Biochemist: The target is ribosomal RNA small subunit methyltransferase G from Desulfoluna.

Target sequence: MAGIDDRWAAQVVKGAGSLGVELDPGATGLLATYAGELLAWNRKCNLTAITDPMEVAEKHMVDALAVVPYIPQGARLLDIGSGGGFPGIPARIMDASLSVTLVDAVRKKVSFLKHVARTLKLSGVEAIHARAEELSGEEGRGESYDVVTSRAFSAMDIFVPMALPFLKPGGRIIAMKGKGFEEDLEKLKACEADFAARGISLSTEMIRYELPFSGSRRALFIITVA

Starting minibinder: MILEFDHQAFLRFLRRRLTPRQRRFLRRRFRPQQIFFESFRFRIRAARRALRRAGPGGRARLRAALRGEDSPESRRIFDAGLEDLFRRVER

The predicted pose of the binder on its target:
């Protein structure tokens, strides 16, 4: 794919390094192949508004890798509204011990996710065409995941109640947020109060980070049941 | 209670305060990302313990320390978390 070359790869490695994520050549190669498939399929599936390969390197790959330090080894991971596969596919590329379920309501996006998992030979990955709220009631899905991830899927006061039913005891939600994450913080405070009134205590950490080349400000919200 | 952290500040703190010997010991047992994960996890536990015991002025200093300030409070919390991690690993 044009623009996904040695310079592109070096940018991803350098950016990941700034976040404390070490990439080996194998993982770097898989991310490059993934980026190529993303841009090729994007012409027909509207997977991303970002079409510049160097912006893909930072704003998709490096950004998604920011979650990796916060995912325990061997986790069963659910990625809601996965879209182009962020952060679920990068997480799996970095840790082969993960079992990853990618969920999206758009059939064409799920077709892409299945294609990527097959092309990259990612064992332990499944992609499901479903609405997340419908999936949580299905056998084997409720209280079955160690980690539930999303990237900018919905407001925190909508996402957290939707995600909680999927979690095992001791599990965590990791929500990736971009510009305006301060508004999500306020909505999460209200959400915590609502759950506390029902006898459910949430514990939240907001982790700020900056993307290394653009300086774009990001946050991860990590939520557990206390 | 929502705690605020800075990812790059913690990464710099971890780099500065782990000795070469400690780093080598952890690398025999954990991949680099897992070292970060465990260090962060134990720091959170230490931080939440400290916040439960602190008065209003102490809570403000601790919250600032978690946001990335290099202070006596941030060093104490980090060292307590790291000590717990090493104790766990040595078992």
């Amino acid at each position: 794919m044009a623009g996904i070359d040695d310079r592109w790869a070096a940018q991803v490695v350098k950016g990941a390094g700034s976040l404390g994520v070490e990439l080996d050549p194998g993982a770097t190669g898989l991310l490059a192949t993934y980026a190529g498939e993303l841009l090729a399929w994007n012409r027909k599936c509207n997977l991303t508004a970002i079409t510049d390969p160097m912006e893909v390197a930072e704003k998709h790959m490096v950004d998604a890798l920011a979650v990796v330090p916060y995912i325990p080894q061997g986790a069963r991971l659910l990625d809601i509204g996965s879209g182009g596969g962020f952060p679920g596919i990068p997480a799996r590329i970095m840790d082969a011990s993960l079992s990853v379920t990618l969920v999206d309501a758009v059939r064409k996006k799920v077709s892409f996710l299945k294609h990527v998992a097959r092309t990259l030979k990612l064992s332990g990955v499944e992609a499901i065409h479903a609405r997340a709220e419908e999936l949580s009631g299905e056998e084997g899905r409720g209280e079955s995941y160690d980690v539930v991830t999303s990237r900018a899927f919905s407001a925190m006061d909508i996402f957290v109640p939707m995600a909680l039913p999927f979690l095992k005891p001791g599990g965590r939600i990791i929500a990736m947020k971009g510009k305006g994450f301060e508004e999500d913080l306020e909505k999460l405070k209200a959400c915590e109060a609502d759950f506390a009134a029902r006898g459910i205590s949430l514990s939240t950490e907001m982790i700020r980070y900056e993307l290394p080349f653009s300086g774009s400000r990001r946050a991860l919200f990590i939520i557990t049941v206390a | 209670m929502i705690l605020e952290f800075d990812h790059q500040a913690f990464l710099r703190f971890l780099r500065r305060r782990l000795t070469p010997r400690q780093r080598r010991f952890l690398r025999r047992r954990f991949r680099p990302q897992q070292i970060f994960f465990e260090s962060f996890r134990f720091r959170i536990r230490a931080a939440r313990r400290a916040l439960r015991r602190a008065g209003p002025g102490g809570r403000a200093r601790l919250r600032a320390a978690l946001r990335g300030e290099d202070s006596p409070e941030s060093r104490r919390i980090f060292d307590a978390g790291l000590e717990d991690l090493f104790r766990r690993v040595e078992r």

Structural biologist: Every structure and outcome here is a computational prediction, and none comes from an assay.

Biochemist: The first round combines E4K, H7Y and F40I in the binder. What happens?

Structural biologist: That design is predicted to bind far worse, so the starting sequence remains our template. Binder E4 forms a salt bridge with target R208, which lysine would probably repel. H7 hydrogen-bonds to target Y70 and the L19 backbone, and F40 rests against target Y70 and I207. The mutant cannot be placed reliably on the target, so I can neither describe its contacts nor single out a mutation.

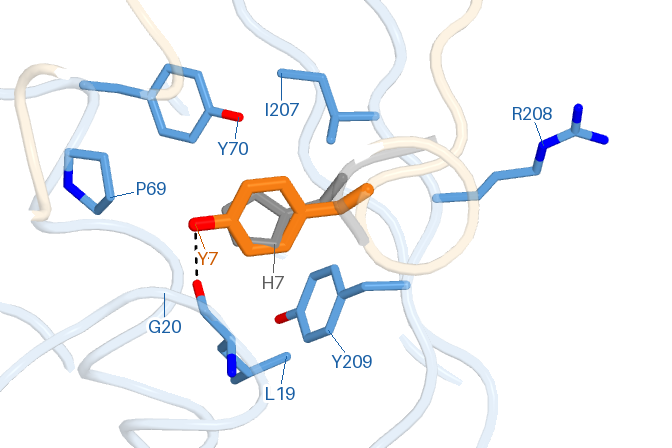
H7Y near target L19, P69, Y70 and Y209, with the old side chain gray, the new one orange and target residues blue. Only one of the repeated predictions is pictured each time, with dashes for its possible hydrogen bonds; the text counts only contacts that most of the models share.

Biochemist: What about R48G, in the binder's third helix?

Structural biologist: It is predicted to bind worse and is dropped. The arginine reaches a target strand, making a salt bridge with E205 and hydrogen bonds to S203 and the T204 backbone. Glycine keeps none of these. Contacts appear elsewhere, including a salt bridge from binder R27 to target E22, but apparently do not compensate.

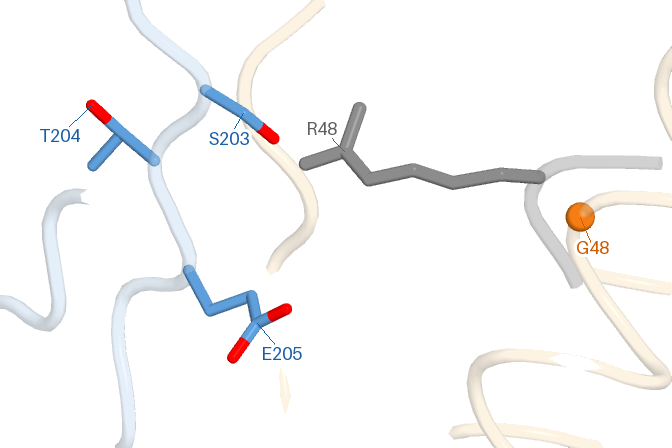
R48G beside target S203, T204 and E205.

Biochemist: And Q33R, earlier in that helix?

Structural biologist: This one is predicted to bind better and becomes the template. The glutamine touches target V68 and hydrogen-bonds to the E22 backbone. Arginine gives up that hydrogen bond, stays against V68 and forms a salt bridge with target D95. Its length and positive charge seem to suit a site with a carboxylate within reach.

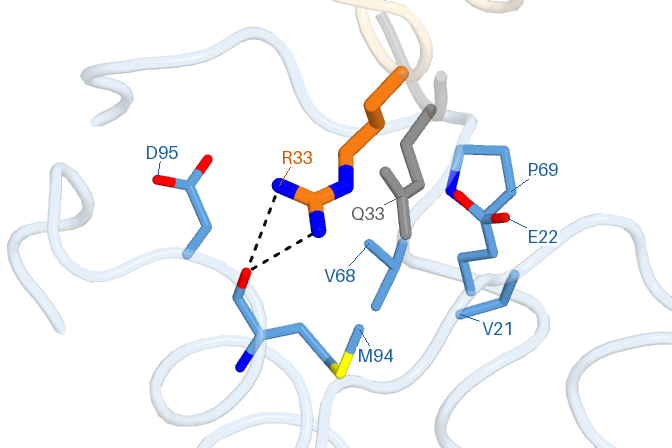
Q33R with target E22, V68 and D95.

Biochemist: How do L11F, F40L and R48P fare together?

Structural biologist: Predicted binding is far worse, and we keep the template. In the first helix, L11 touches target L19 and G20, whereas phenylalanine touches only G20. Neither L40 nor P48 holds a lasting contact, so the packing against target Y70 and I207 goes, along with the arginine's polar network. Binder F36 and F37 also lose some packing. Proline may disturb the helix too, but these effects cannot be separated.

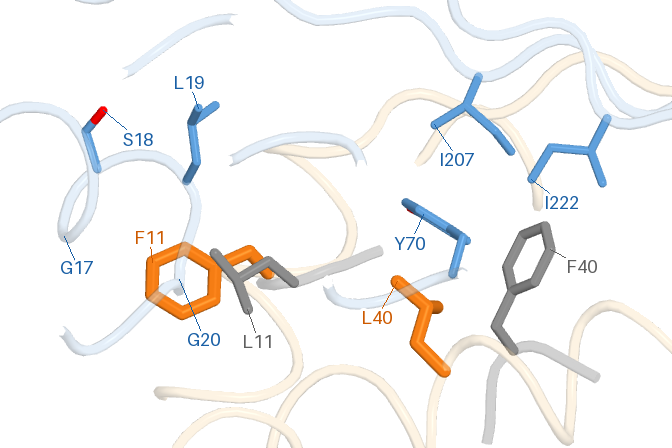
L11F and F40L with target L19, G20, Y70 and I207.

Biochemist: What does I44D do?

Structural biologist: It is predicted to bind worse, so isoleucine stays. This third-helix residue lies against target E205. Aspartate still touches it, but now two negative charges sit close together. Repulsion is the likely cost, especially beside the glutamate that binder R48 pairs with.

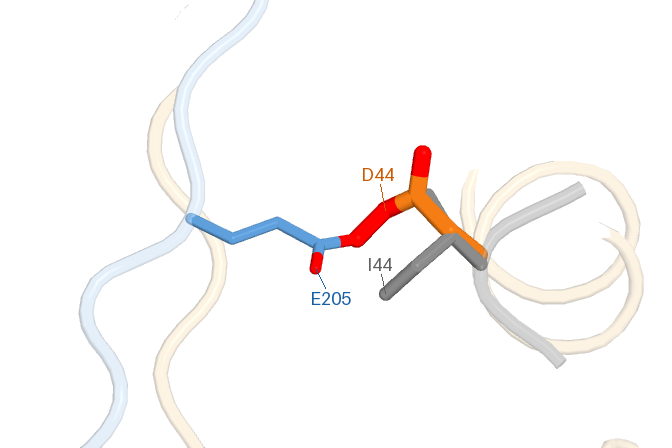
I44D next to target E205.

Biochemist: Suppose we combine H7Y, R33F and Q34L.

Structural biologist: The combination is predicted to bind far worse and is discarded. No dependable bound arrangement emerges. It replaces three polar contributors: H7 with its hydrogen bonds, R33 with its bridge to target D95, and Q34, which hydrogen-bonds to the target Q73 backbone. Phenylalanine and leucine side chains cannot supply such bonds, though each mutation's share is unknown.

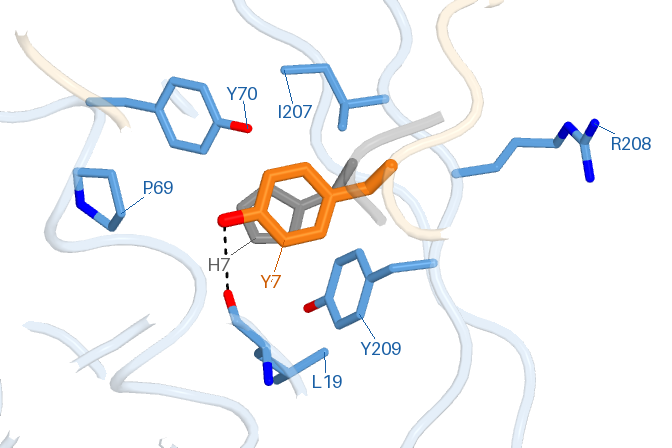
H7Y among target L19, P69, Y70 and Y209.

Biochemist: How about R31H, in a binder loop?

Structural biologist: Predicted binding is about the same, and the template stands. Arginine only grazes target Q73. Histidine sits more fully against it, but this peripheral contact seems to count for little.

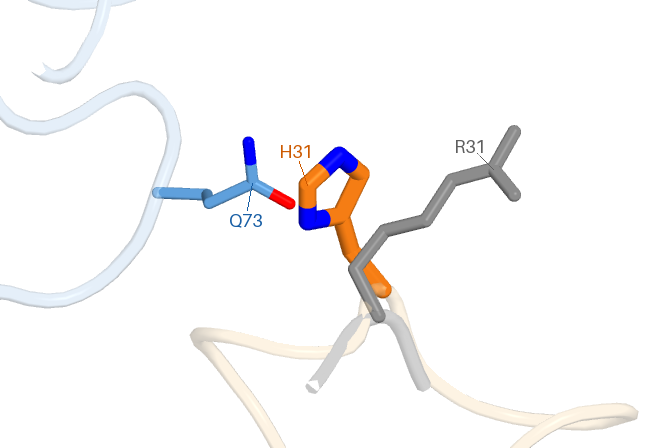
R31H beside target Q73.

Biochemist: What comes of L11V, I44V and L62I?

Structural biologist: The trio is predicted to bind better, and all three pass into the template. V11 keeps the contact with target G20 but leaves L19, which binder Q8 now touches. V44 lies against target E205 as isoleucine does, still without a charge. Position 62, in the fourth helix, has no persistent target contact with either residue. These contacts don't clearly explain the gain, and no single mutation can take the credit.

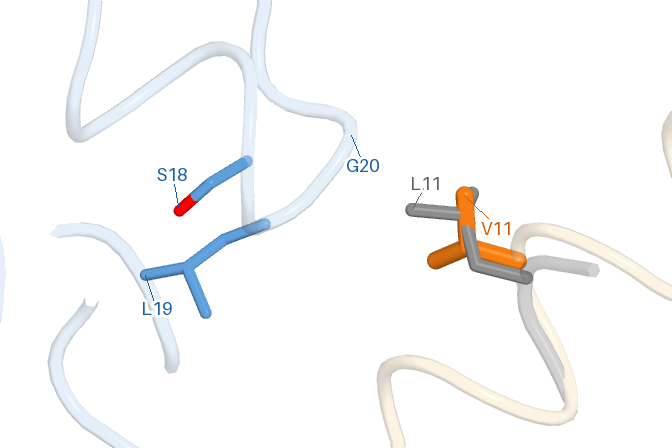
L11V near target S18, L19 and G20.

Biochemist: And F37R, in the third helix?

Structural biologist: With arginine there, the design is predicted to bind worse, so F37 stays. The phenyl ring nestles among target Y70, I71, P72 and R172, while arginine retains only P72. Binder R33 also loses its bridge to D95 and the hydrogen bonds it makes in this template to the target V68 and I71 backbones. Despite new hydrogen bonds elsewhere, I infer that the ring's fit matters and may help position R33.

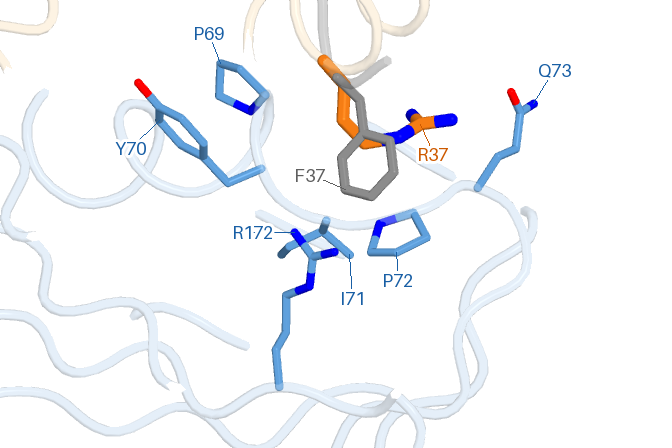
F37R with target Y70, I71, P72 and R172.

Biochemist: What if we take F36Y, F37W and R48K, all conservative mutations?

Structural biologist: They are predicted to bind far worse together, and none is kept. Y36 preserves the packing against target P69 and Y70 and adds a hydrogen bond to Y70. W37 loses target I71. K48 holds on to S203 and E205 but misses the T204 backbone, and binder Q34 loses its hydrogen bond to Q73. Those modest changes don't fully account for such a drop, though they suggest that exact shape matters.

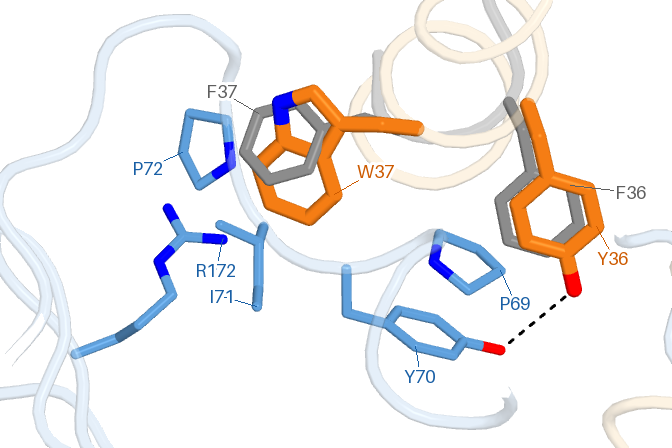
F37W and F36Y with target P69, Y70, I71, P72 and R172.

Biochemist: Does R16H, in the first helix, change anything?

Structural biologist: Predicted binding is essentially unchanged, and we leave it out. Neither side chain engages the target consistently, which fits that outcome.

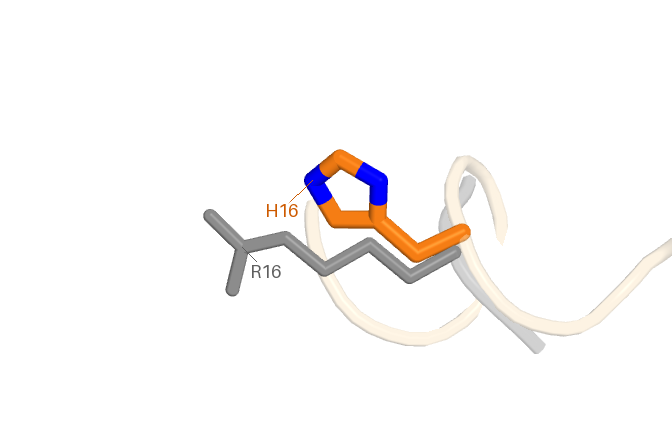
R16H, with no target residue near enough to be drawn.

Biochemist: And R41Q, in the third helix?

Structural biologist: It is predicted to bind about as well as the template, which we retain. The arginine only brushes target R172, whereas glutamine hydrogen-bonds to it. That looks attractive, but an added hydrogen bond may merely replace one made with water.

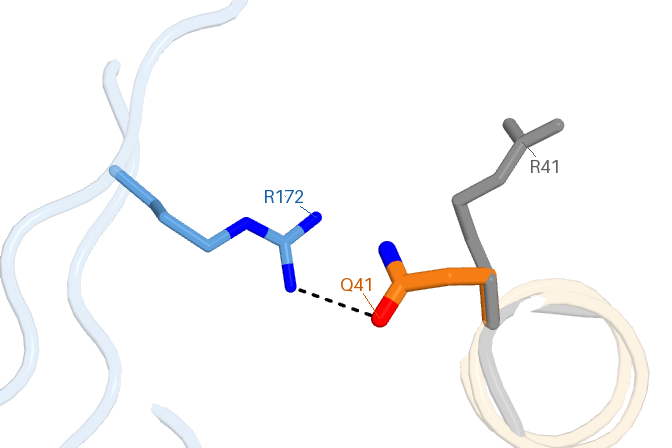
R41Q beside target R172.

Biochemist: Where do H7Y, R33L and F40V lead?

Structural biologist: To a design predicted to bind far worse, which we set aside. Its position on the target is too uncertain to read contacts from. Leucine cannot reproduce R33's salt bridge or side-chain hydrogen bonds, and valine offers less surface than F40. All three designs carrying H7Y lack a reliable placement, so tyrosine may be too bulky there, but it always comes with other mutations.

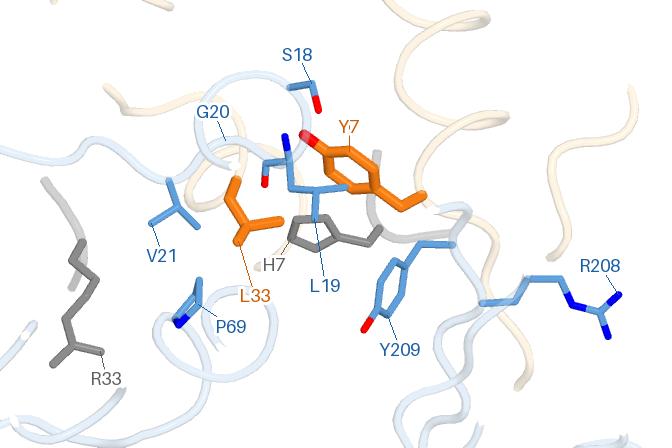
H7Y and R33L with target L19, G20, V21, P69 and Y209.

Biochemist: What about F5I, in the binder's strand?

Structural biologist: There is no appreciable change in predicted binding, so the template keeps F5. Isoleucine preserves the packing against target E205 and I207 and the backbone hydrogen bonds to M206 and R208, and binder H7 picks up a contact with I207. Strand pairing relies on the main chain, so the ring appears dispensable.

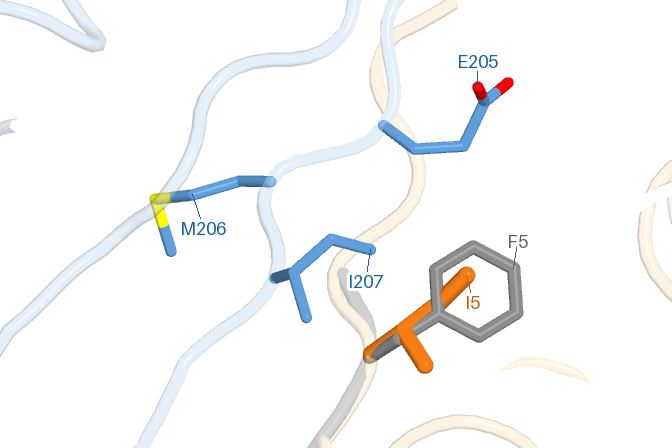
F5I against target E205, M206 and I207.

Biochemist: And F5I along with L18P and R28A?

Structural biologist: That is also predicted to bind about the same and is not adopted. I5 keeps the same strand contacts. Position 18, in a loop, and position 28, in the second helix, have no regular target contact before or after. Binder Q34 loses its hydrogen bond to Q73 and R15 gains one to the target G17 backbone, with little net effect.

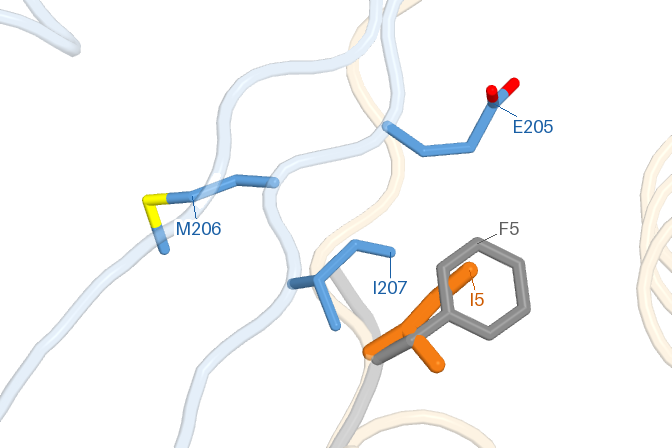
F5I with target E205, M206 and I207.

Biochemist: How does a round with F5V, R33G and F37H turn out?

Structural biologist: It is predicted to bind worse, and the template holds. V5 keeps the strand pairing and target I207 but loses E205. G33 forfeits the D95 bridge and the hydrogen bonds to V68 and I71, and just skims P69. H37 touches Y70 and P72 and hydrogen-bonds to R172, but loses I71. The losses at 33 and 37 fit earlier rounds, although their contributions are not isolated here.

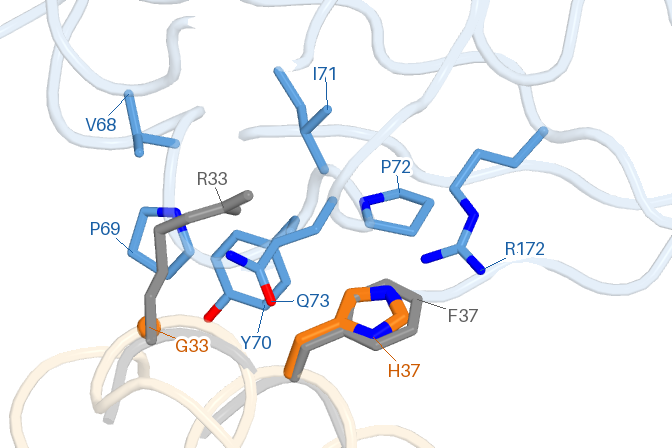
F37H and R33G with target V68, P69, Y70, I71, P72 and R172.

Biochemist: Which design is best overall?

Structural biologist: The one carrying L11V, Q33R, I44V and L62I. It is predicted to bind better than the start, with a confidently modelled interface.

Its sequence is: MILEFDHQAFVRFLRRRLTPRQRRFLRRRFRPRQIFFESFRFRVRAARRALRRAGPGGRARIRAALRGEDSPESRRIFDAGLEDLFRRVER

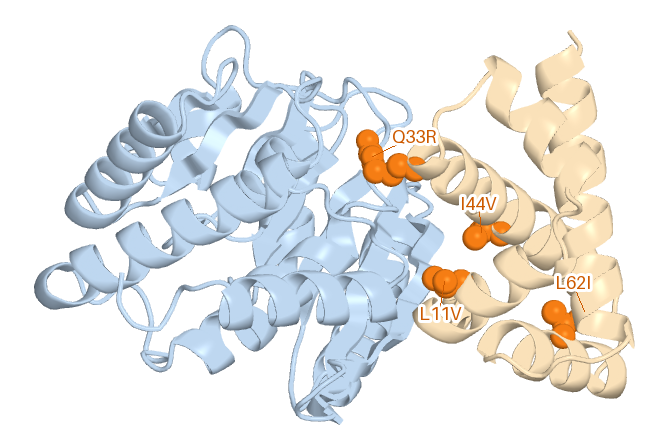
The whole final complex, with the target pale blue, the binder pale orange and the side chains that differ from the start as orange spheres.

Biochemist: So what does this target want from a binder?

Structural biologist: The predictions favor a short strand, binder residues 3 to 5, paired with target T204 to R208, with phenylalanine or isoleucine at 5. Around it, I2 sits against target L185 and L188, E4 pairs with R208, and H7 hydrogen-bonds to L19 and Y70, though none of these three is varied alone.

On the third helix, they favor phenylalanines at 36, 37 and 40 covering the target surface around Y70, with the clearest evidence at 37. Arginines flank that patch, R33 reaching target D95 and R48 reaching S203, T204 and E205. Position 44 suits an uncharged aliphatic residue such as valine or isoleucine, while 16, 18, 28, 31 and 41 tolerate the mutations tried.

They argue against a negative charge beside target E205, arginine at 37 and stripping away either flanking arginine. Tyrosine at 7 and smaller side chains at 40 also look risky, though that evidence comes only from combined mutations.